Researcher: The target is a peptidase S1 from Paracoccus. Its site is mostly strands, with adjoining loops and a little helix, and the binder is a 93-residue helical minibinder.

Target sequence: MAFAVFLLLPLSALAQDCPDWHLTAPKTIKASADSLYQQYQTPMIAGGDVHLTSCTNVPGIGYMAKAPDLSLQYDDGGQGRLLDLRVQGDCDTTLLVNLPDGQYIFADDEDGLNPVMRIQAADSGLYDIWVGTIDAANCASILQIETF

Starting binder: GELSPEERENLEMQVDDWVEFMREEGGLHPLARPLPEPAESDEEALEQVLAAIEEGASQLEVTQILYANALVFKDEAVLREAVLAMLLRHPGQ

Co-folded model of the target and the binder:
């Protein structure tokens, strides 16, 4: 009886769906460090069915889709620019990014501010981006991408 | 000032992305926060957007007006005009 309860609780939770960069984002854009001097802004429904806390291979908390919301093919042109990602949302939103080298970075709300992620000297390549929510609810939001 | 070719391409991409999103996702998701009241026509929806921009609404506030009117915009040209007006007023602050 104790073994059955233990197995049902932890193993089932860890086997849930997690963000998966292999899946195709519904939106793919191609942009350069030069074009992103003008901030790119795109609408997003923040949130999703994946609860990040149950995932061991991905940092962060909250809820997001399994597939990335947007994939950015970024050409830095060797400039070593700062790549800045932000979310403006009407709820407590988060950001998860899978970098060209395969690493994940996660940002949540700081002191009541929307998430901000700054990638110094950003490499050219594919950035898979998820816009999530802290609570299990969907929110209107805007993803903003800019270089400096 | 005039946009560079790259900046113009970026703006065109954004307009396309917003229009596609409004057509495919607008009005389909239960949201945590209530939206503004929708207009009764494309022209009135565009007027709501332009008025909000003139009053100094944030881009998120204008986006909420767009979401509220997702099913009201029947003419894609009117929707594109509303989106473009928003993006030109908020060109990546």
């Amino acid at each position: 009886m104790a073994f059955a309860v233990f197995l049902l609780l932890p193993l089932s939770a860890l086997a849930q769906d997690c963000p998966d960069w292999h899946l195709t984002a519904p939106k793919t854009i191609k942009a350069s460090a030069d074009s992103l001097y003008q901030q790119y802004q795109t609408p997003m429904i923040a949130g999703g069915d994946v609860h990040l806390t149950s995932c061991t291979n991905v940092p962060g908390i909250g809820y997001m889709a399994k597939a990335p919301d947007l994939s950015l093919q970024y050409d830095d042109g060797g400039q070593g620019r700062l790549l800045d990602l932000r979310v403006q949302g009407d709820c407590d939103t988060t950001l998860l990014v899978n970098l060209p080298d395969g690493q994940y970075i996660f940002a949540d709300d700081e002191d009541g501010l929307n998430p901000v992620m700054r990638i110094q000297a950003a490499d050219s390549g594919l950035y898979d981006i998820w816009v999530g929510t802290i609570d299990a609810a969907n929110c209107a939001s805007i993803l903003q991408i800019e270089t400096f | 000032g005039e946009l560079s070719p790259e900046e113009r391409e970026n703006l065109e991409m954004q307009v396309d992305d917003w229009v596609e999103f409004m057509r495919e996702e607008g009005g389909l998701h239960p949201l945590a926060r209530p939206l503004p009241e929708p207009a009764e026509s494309d022209e009135e929806a565009l007027e709501q957007v332009l008025a909000a921009i003139e009053e100094g609404a944030s881009q998120l506030e204008v986006t909420q007006i767009l979401y509220a009117n997702a099913l009201v915009f029947k003419d894609e040209a009117v929707l594109r005009e509303a989106v473009l007006a928003m993006l030109l007023r908020h060109p990546g602050q």

Modeller: The structures here are computed rather than measured, so every effect on binding is a prediction. Each trial is compared with the parent, the best design so far.

Researcher: The binder's tail residue Gly92 grazes target Gln39, Gln41 and Glu146. What does G92S do?

Modeller: It is predicted to be neutral, so the parent stays. Ser92 hydrogen-bonds to the target's Gln39 backbone, but two bonds to Gln41 disappear, perhaps cancelling the benefit.

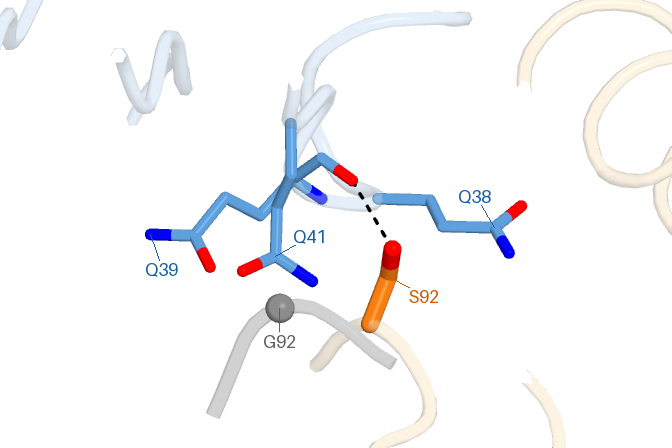
G92S, with the old residue gray, the new one orange, and target Gln38, Gln39 and Gln41 blue. The close-ups each come from a single predicted structure, whose polar contacts are dashed; the text follows the consensus of the predictions, so the two can differ.

Researcher: Binder Arg33, in a loop, rests on target Asp90 and bonds to its backbone. What about R33A?

Modeller: Predicted binding is about the same, and the parent stands. Ala33 hardly reaches Asp90, suggesting that the arginine contact is dispensable.

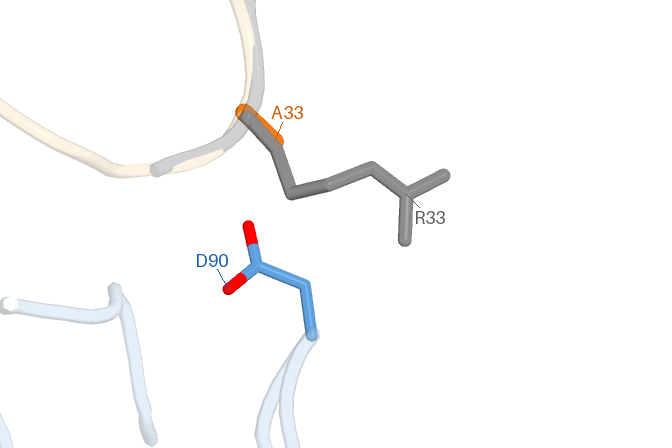
R33A beside target Asp90.

Researcher: Leu60, in binder helix 3, lies against target Gly89 and Asp90. And L60Y?

Modeller: That is a predicted loss. Tyr60 meets target Gln88 instead, and the binder loop loses contacts with target Asn138 and Cys139. The ring may be too bulky for leucine's place.

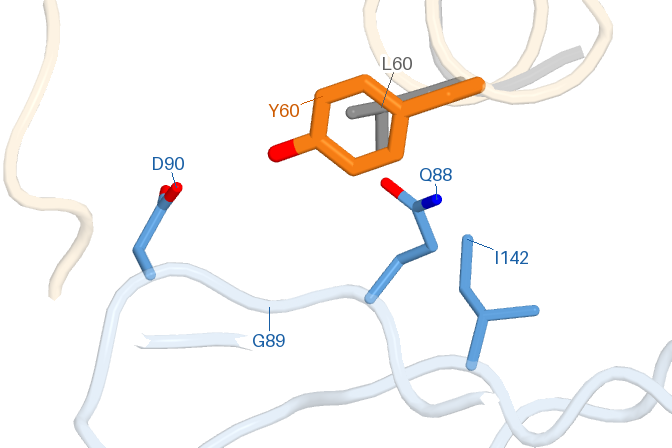
L60Y near target Gln88, Gly89 and Asp90, with the old binder laid onto the new pose.

Researcher: Pro30, in the binder loop, only brushes target Asn138. How does P30G fare?

Modeller: It gives a large predicted gain and joins the parent. Gly30 still scarcely touches the target, but binder Tyr67 shifts from target Ile45 to Pro43 and bonds to the Ser141 backbone. A more flexible loop may let neighbouring parts settle better.

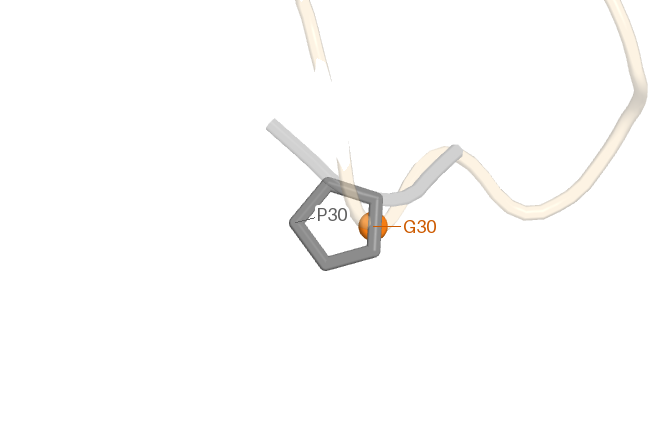
P30G, with no target residue close enough to draw.

Researcher: Binder Met13, in helix 1, covers target Ile29 and Tyr40, while Gln64, in helix 3, hydrogen-bonds to target Asp90. What of M13R/Q64R?

Modeller: The predicted effect is strongly negative. Arg64 forms a salt bridge with Asp90, while Arg13 keeps Ile29, bonds to the target's Lys30 backbone and leaves Tyr40. Uncovering that ring may be the cost, though this trial cannot separate the mutations.

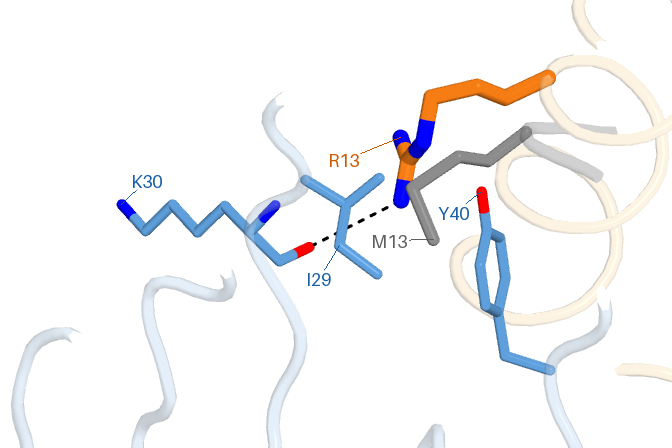
M13R with target Ile29, Lys30 and Tyr40.

Researcher: Binder Asn10 bonds to target Ser35 and Gln38. Near the binder's tail, His90 bonds to target Gln39 and Pro91 skims Gln38. What follows from N10Q/H90F/P91R?

Modeller: This design is more likely to bind, by the model, and all three mutations carry forward. Gln10 keeps a bond to the Gln38 backbone and reaches target Tyr40, Phe90's backbone bonds to target Gln41, and Arg91 bonds to Gln38. Binder Asp17 also gains a salt bridge with target Lys27. Glutamine's extra reach may help, but the credit belongs to the set.

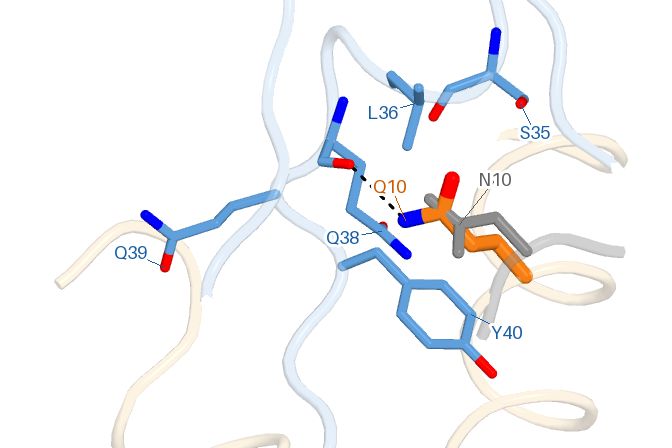
N10Q among target Ser35, Gln38 and Tyr40.

Researcher: Phe21, in binder helix 1, spans target Pro43, Met44 and Ile45. What happens with F21V?

Modeller: It is predicted to be deleterious. Val21 retains only Pro43, so it is probably too small to cover this hydrophobic stretch of strand.

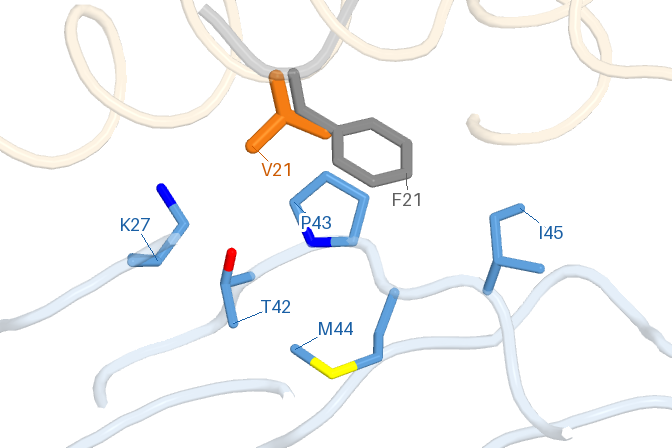
F21V facing target Pro43, Met44 and Ile45.

Researcher: Binder Glu7 and Gln10 both bond to target Gln38, and the loop's Leu31 sits on target Ile45 and Cys139. How about E7D/Q10E/L31P?

Modeller: The result is a large predicted loss. Asp7 and Glu10 largely release Gln38, and Pro31 trades leucine's packing for a backbone bond to target Asn138. Both ends of the interface seem to loosen.

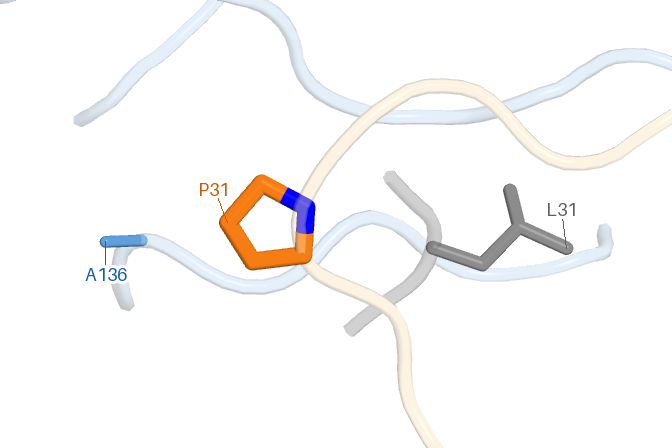
L31P near target Ala136, with the old binder laid onto the new pose.

Researcher: Glu25, in binder helix 1, has no steady target contact, and binder Gln64 still bonds to target Asp90. What does E25R/Q64R give?

Modeller: The predicted effect is positive, and both enter the parent. Arg64 lies against Asp90 in a salt bridge, while Arg25 has no steady partner. Charge pairing is a plausible reason, although neither mutation is isolated. It also points to M13R as the likelier problem in the earlier pair.

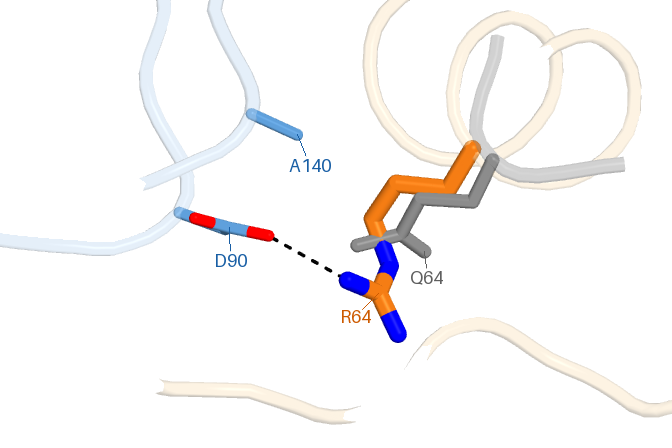
Q64R with target Asp90 and Ala140.

Researcher: Binder Glu7 holds target Gln38. Tyr67, in helix 3, touches target Pro43, Ile45 and Ala140 and bonds to the Met44 and Ser141 backbones. And E7Q/Y67I?

Modeller: By the model, it is far less likely to bind. Gln7 just grazes Gln38, and Ile67 just grazes Ala140. Isoleucine lacks tyrosine's reach and hydroxyl, which may account for part of the loss.

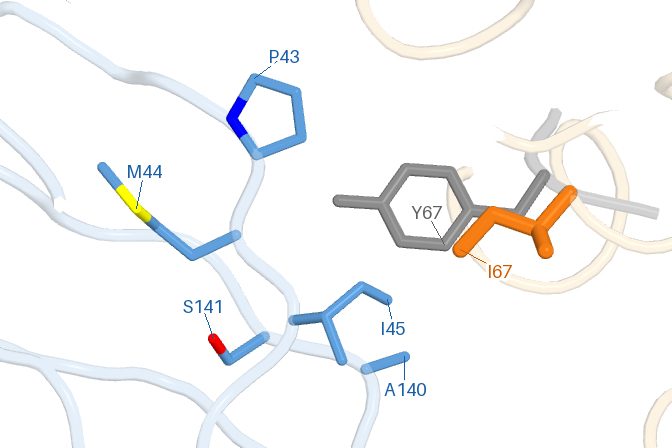
Y67I near target Pro43, Met44, Ile45, Ala140 and Ser141.

Researcher: Binder Asp17 pairs with target Lys27 and bonds to Tyr40 and Thr42. Binder Leu31 contacts target Ile45, Asn138 and Cys139, and Leu87, in helix 4, brushes target Gln41. What about D17N/L31F/L87V?

Modeller: The combination is predicted to be strongly deleterious. Asn17 hydrogen-bonds to Lys27 and Tyr40 but cannot form the salt bridge. Phe31 rests on Ile45 and target Ala140, and Val87 has no lasting contact. The missing charge is one possible cause among several.

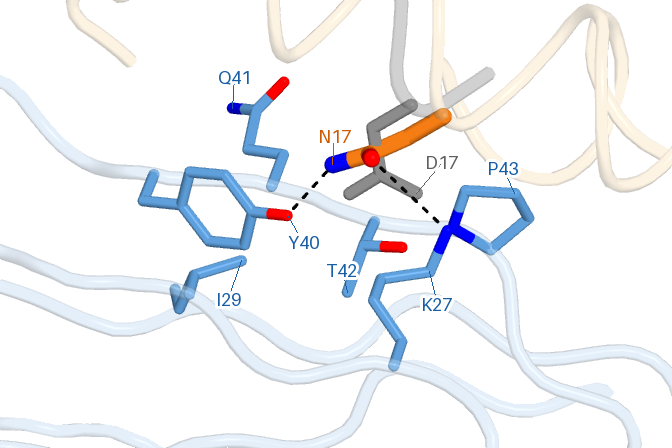
D17N with target Lys27, Tyr40 and Thr42.

Researcher: Binder Leu11 lightly touches target Gln38, while binder Phe21 and Tyr67 share the target's Pro43 and Ile45. What comes of L11K/F21R/Y67R?

Modeller: A large predicted loss, and the binder cannot be placed reliably, so there are no new contacts to interpret. Two arginines would plausibly suit that hydrophobic patch poorly.

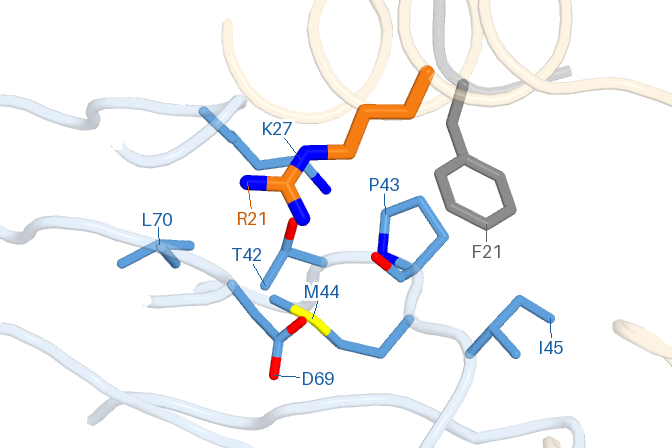
F21R near target Pro43, Met44 and Ile45, with the variant laid onto the parent's pose.

Researcher: Trp18, in binder helix 1, bonds to the target's Gln41 backbone and covers Thr42, Pro43 and Ile142. Binder Glu7 holds target Gln38, and the terminal Gln93 makes only glancing contacts. How does E7H/W18V/Q93V do?

Modeller: Its predicted effect is sharply negative. Val18 keeps only Pro43, His7 hardly meets Gln38, and Val93 has no steady partner. Valine replaces neither tryptophan's broad surface nor its hydrogen bond, which probably contributes.

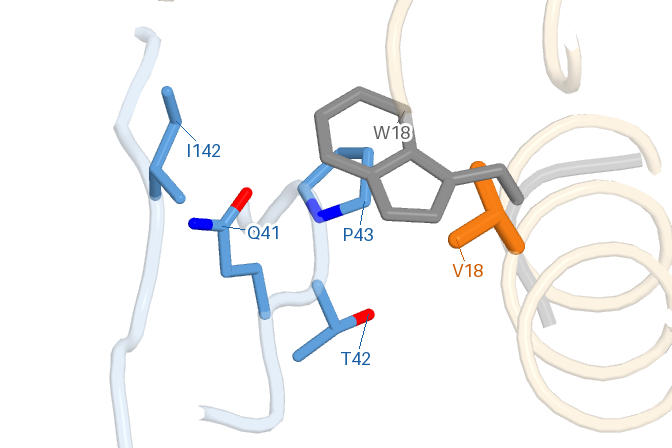
W18V against target Gln41, Thr42, Pro43 and Ile142.

Researcher: Binder Met13 and Gln14 lean on target Tyr40, with Gln14 also bonding to the target backbone at Gln39 and Gln41. Phe21 covers the hydrophobic patch. What of M13R/Q14E/F21K?

Modeller: Binding becomes much less likely, by the model, and the pose changes. Glu14 pairs with target Lys27, Lys21 pairs with target Asp69, and Arg13 skims target Pro26. The new salt bridges apparently cannot replace the original packing and backbone bonds.

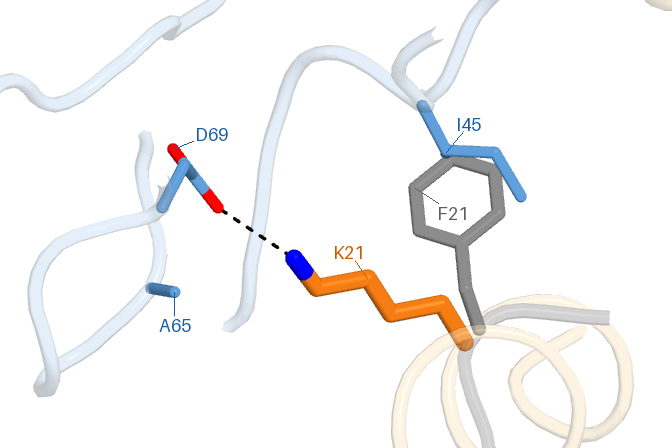
F21K near target Ile45 and Asp69, with the old binder laid onto the new pose.

Researcher: Binder Gln10 and Gln14 bond to the target backbone around Tyr40, and binder Leu60 sits on target Gly89 and Asp90. And Q10I/Q14K/L60D?

Modeller: The predicted loss is large, again with a different pose. Ile10 meets target Tyr37, Lys14 pairs with target Glu146, and Asp60 bonds to target Gln120. Losing both glutamines may unseat helix 1, though the new charges could also matter.

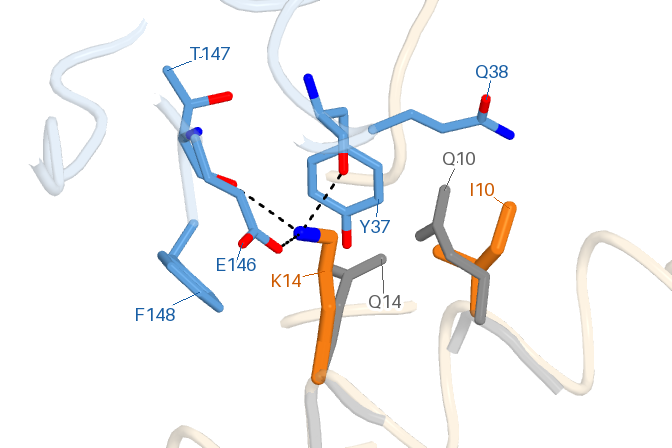
Q14K and Q10I near target Tyr37 and Glu146, with the old binder laid onto the new pose.

Researcher: Those same glutamines also rest against target Tyr40 itself. What does Q10N/Q14W do?

Modeller: It is predicted to be highly deleterious. Asn10 still bonds to target Gln38, and Trp14 lies along target Gln38 to Tyr40, but the glutamines' bonds to the backbone are gone. Bulk seems a poor substitute for well-placed amides.

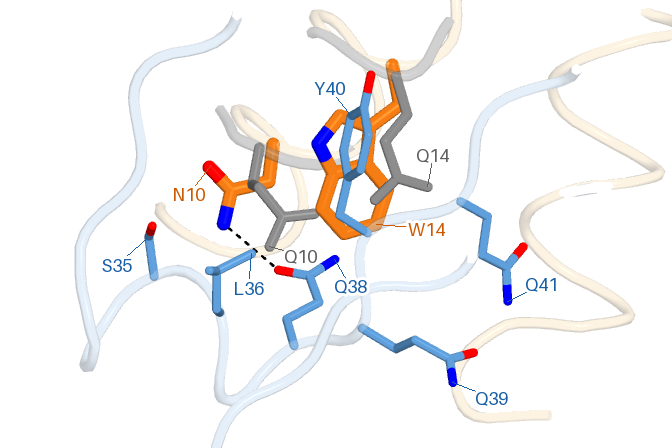
Q14W and Q10N beside target Gln38, Gln39, Tyr40 and Gln41.

Researcher: Binder Leu11 grazes target Gln38, and binder Leu31 nestles against target Ile45, Asn138 and Cys139. How about L11F/L31P?

Modeller: Here the predicted effect is strongly negative. Phe11 has no stable contact, and Pro31 only brushes Asn138. Proline may remove useful packing and stiffen the loop, which fits both trials containing L31P, though neither isolates it.

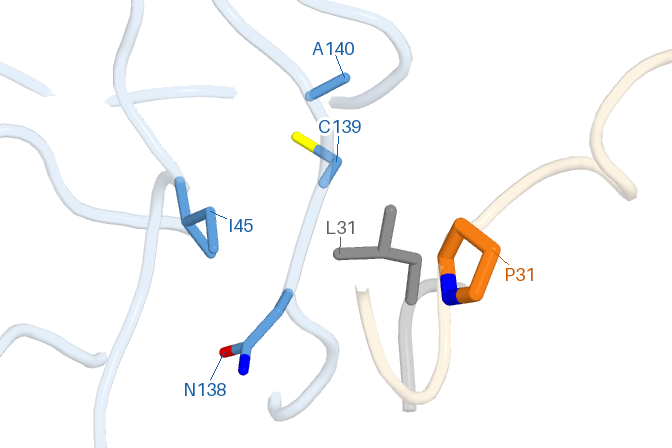
L31P with target Ile45, Asn138 and Cys139.

Researcher: Binder Asp17 links target Lys27, Tyr40 and Thr42, while binder Gln93 skims target Gln39, Gln41 and Gln144. What happens with D17F/Q93S?

Modeller: It brings a large predicted loss. Phe17 lies against Lys27, Thr42 and target Pro43 without the salt bridge or hydrogen bonds, and Ser93 makes no steady contact. Since Gln93 touches so little, the lost polar network is the likelier cause.

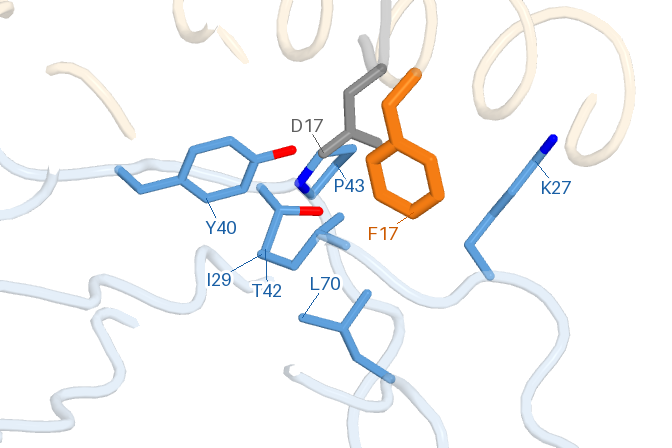
D17F among target Lys27, Tyr40, Thr42 and Pro43.

Researcher: Which design is best overall?

Modeller: The one carrying N10Q/E25R/P30G/Q64R/H90F/P91R, a large predicted gain over the start, with a confidently modelled interface.

Final binder: GELSPEEREQLEMQVDDWVEFMRERGGLHGLARPLPEPAESDEEALEQVLAAIEEGASQLEVTRILYANALVFKDEAVLREAVLAMLLRFRGQ

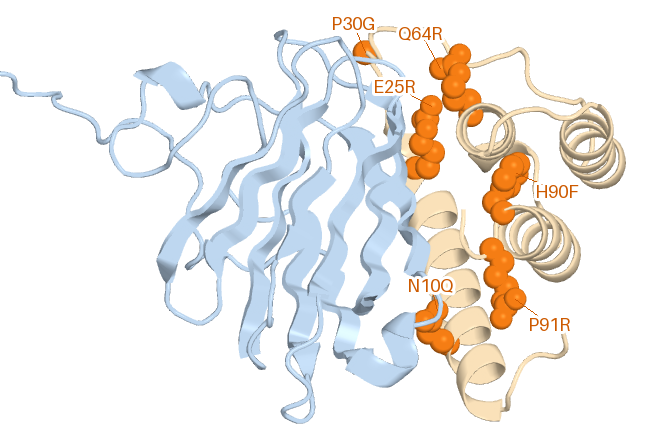
The final complex, with the target pale blue, the binder pale orange and side chains that differ from the start as orange spheres.

Researcher: What does this target want from a binder?

Modeller: The predictions favor a first helix that matches polar and hydrophobic patches in turn. Binder Gln10 and Gln14 offer amides to the target backbone from Gln38 to Gln41, binder Met13 covers target Tyr40, and binder Asp17 supplies an acid for target Lys27. The binder's aromatic Trp18, Phe21 and Tyr67, with Leu31, then cover the target around Pro43, Ile45 and Ile142. Elsewhere on the binder, they favor a flexible Gly30, with Leu60 and a positive Arg64 beside target Asp90.

They disfavor shrinking or charging the aromatic positions, replacing the two glutamines, removing the acid at 17, or placing proline at 31 or tyrosine at 60. The evidence is most direct at binder positions 21, 30 and 60, where single mutations change predicted binding; the rest is inferred from combinations.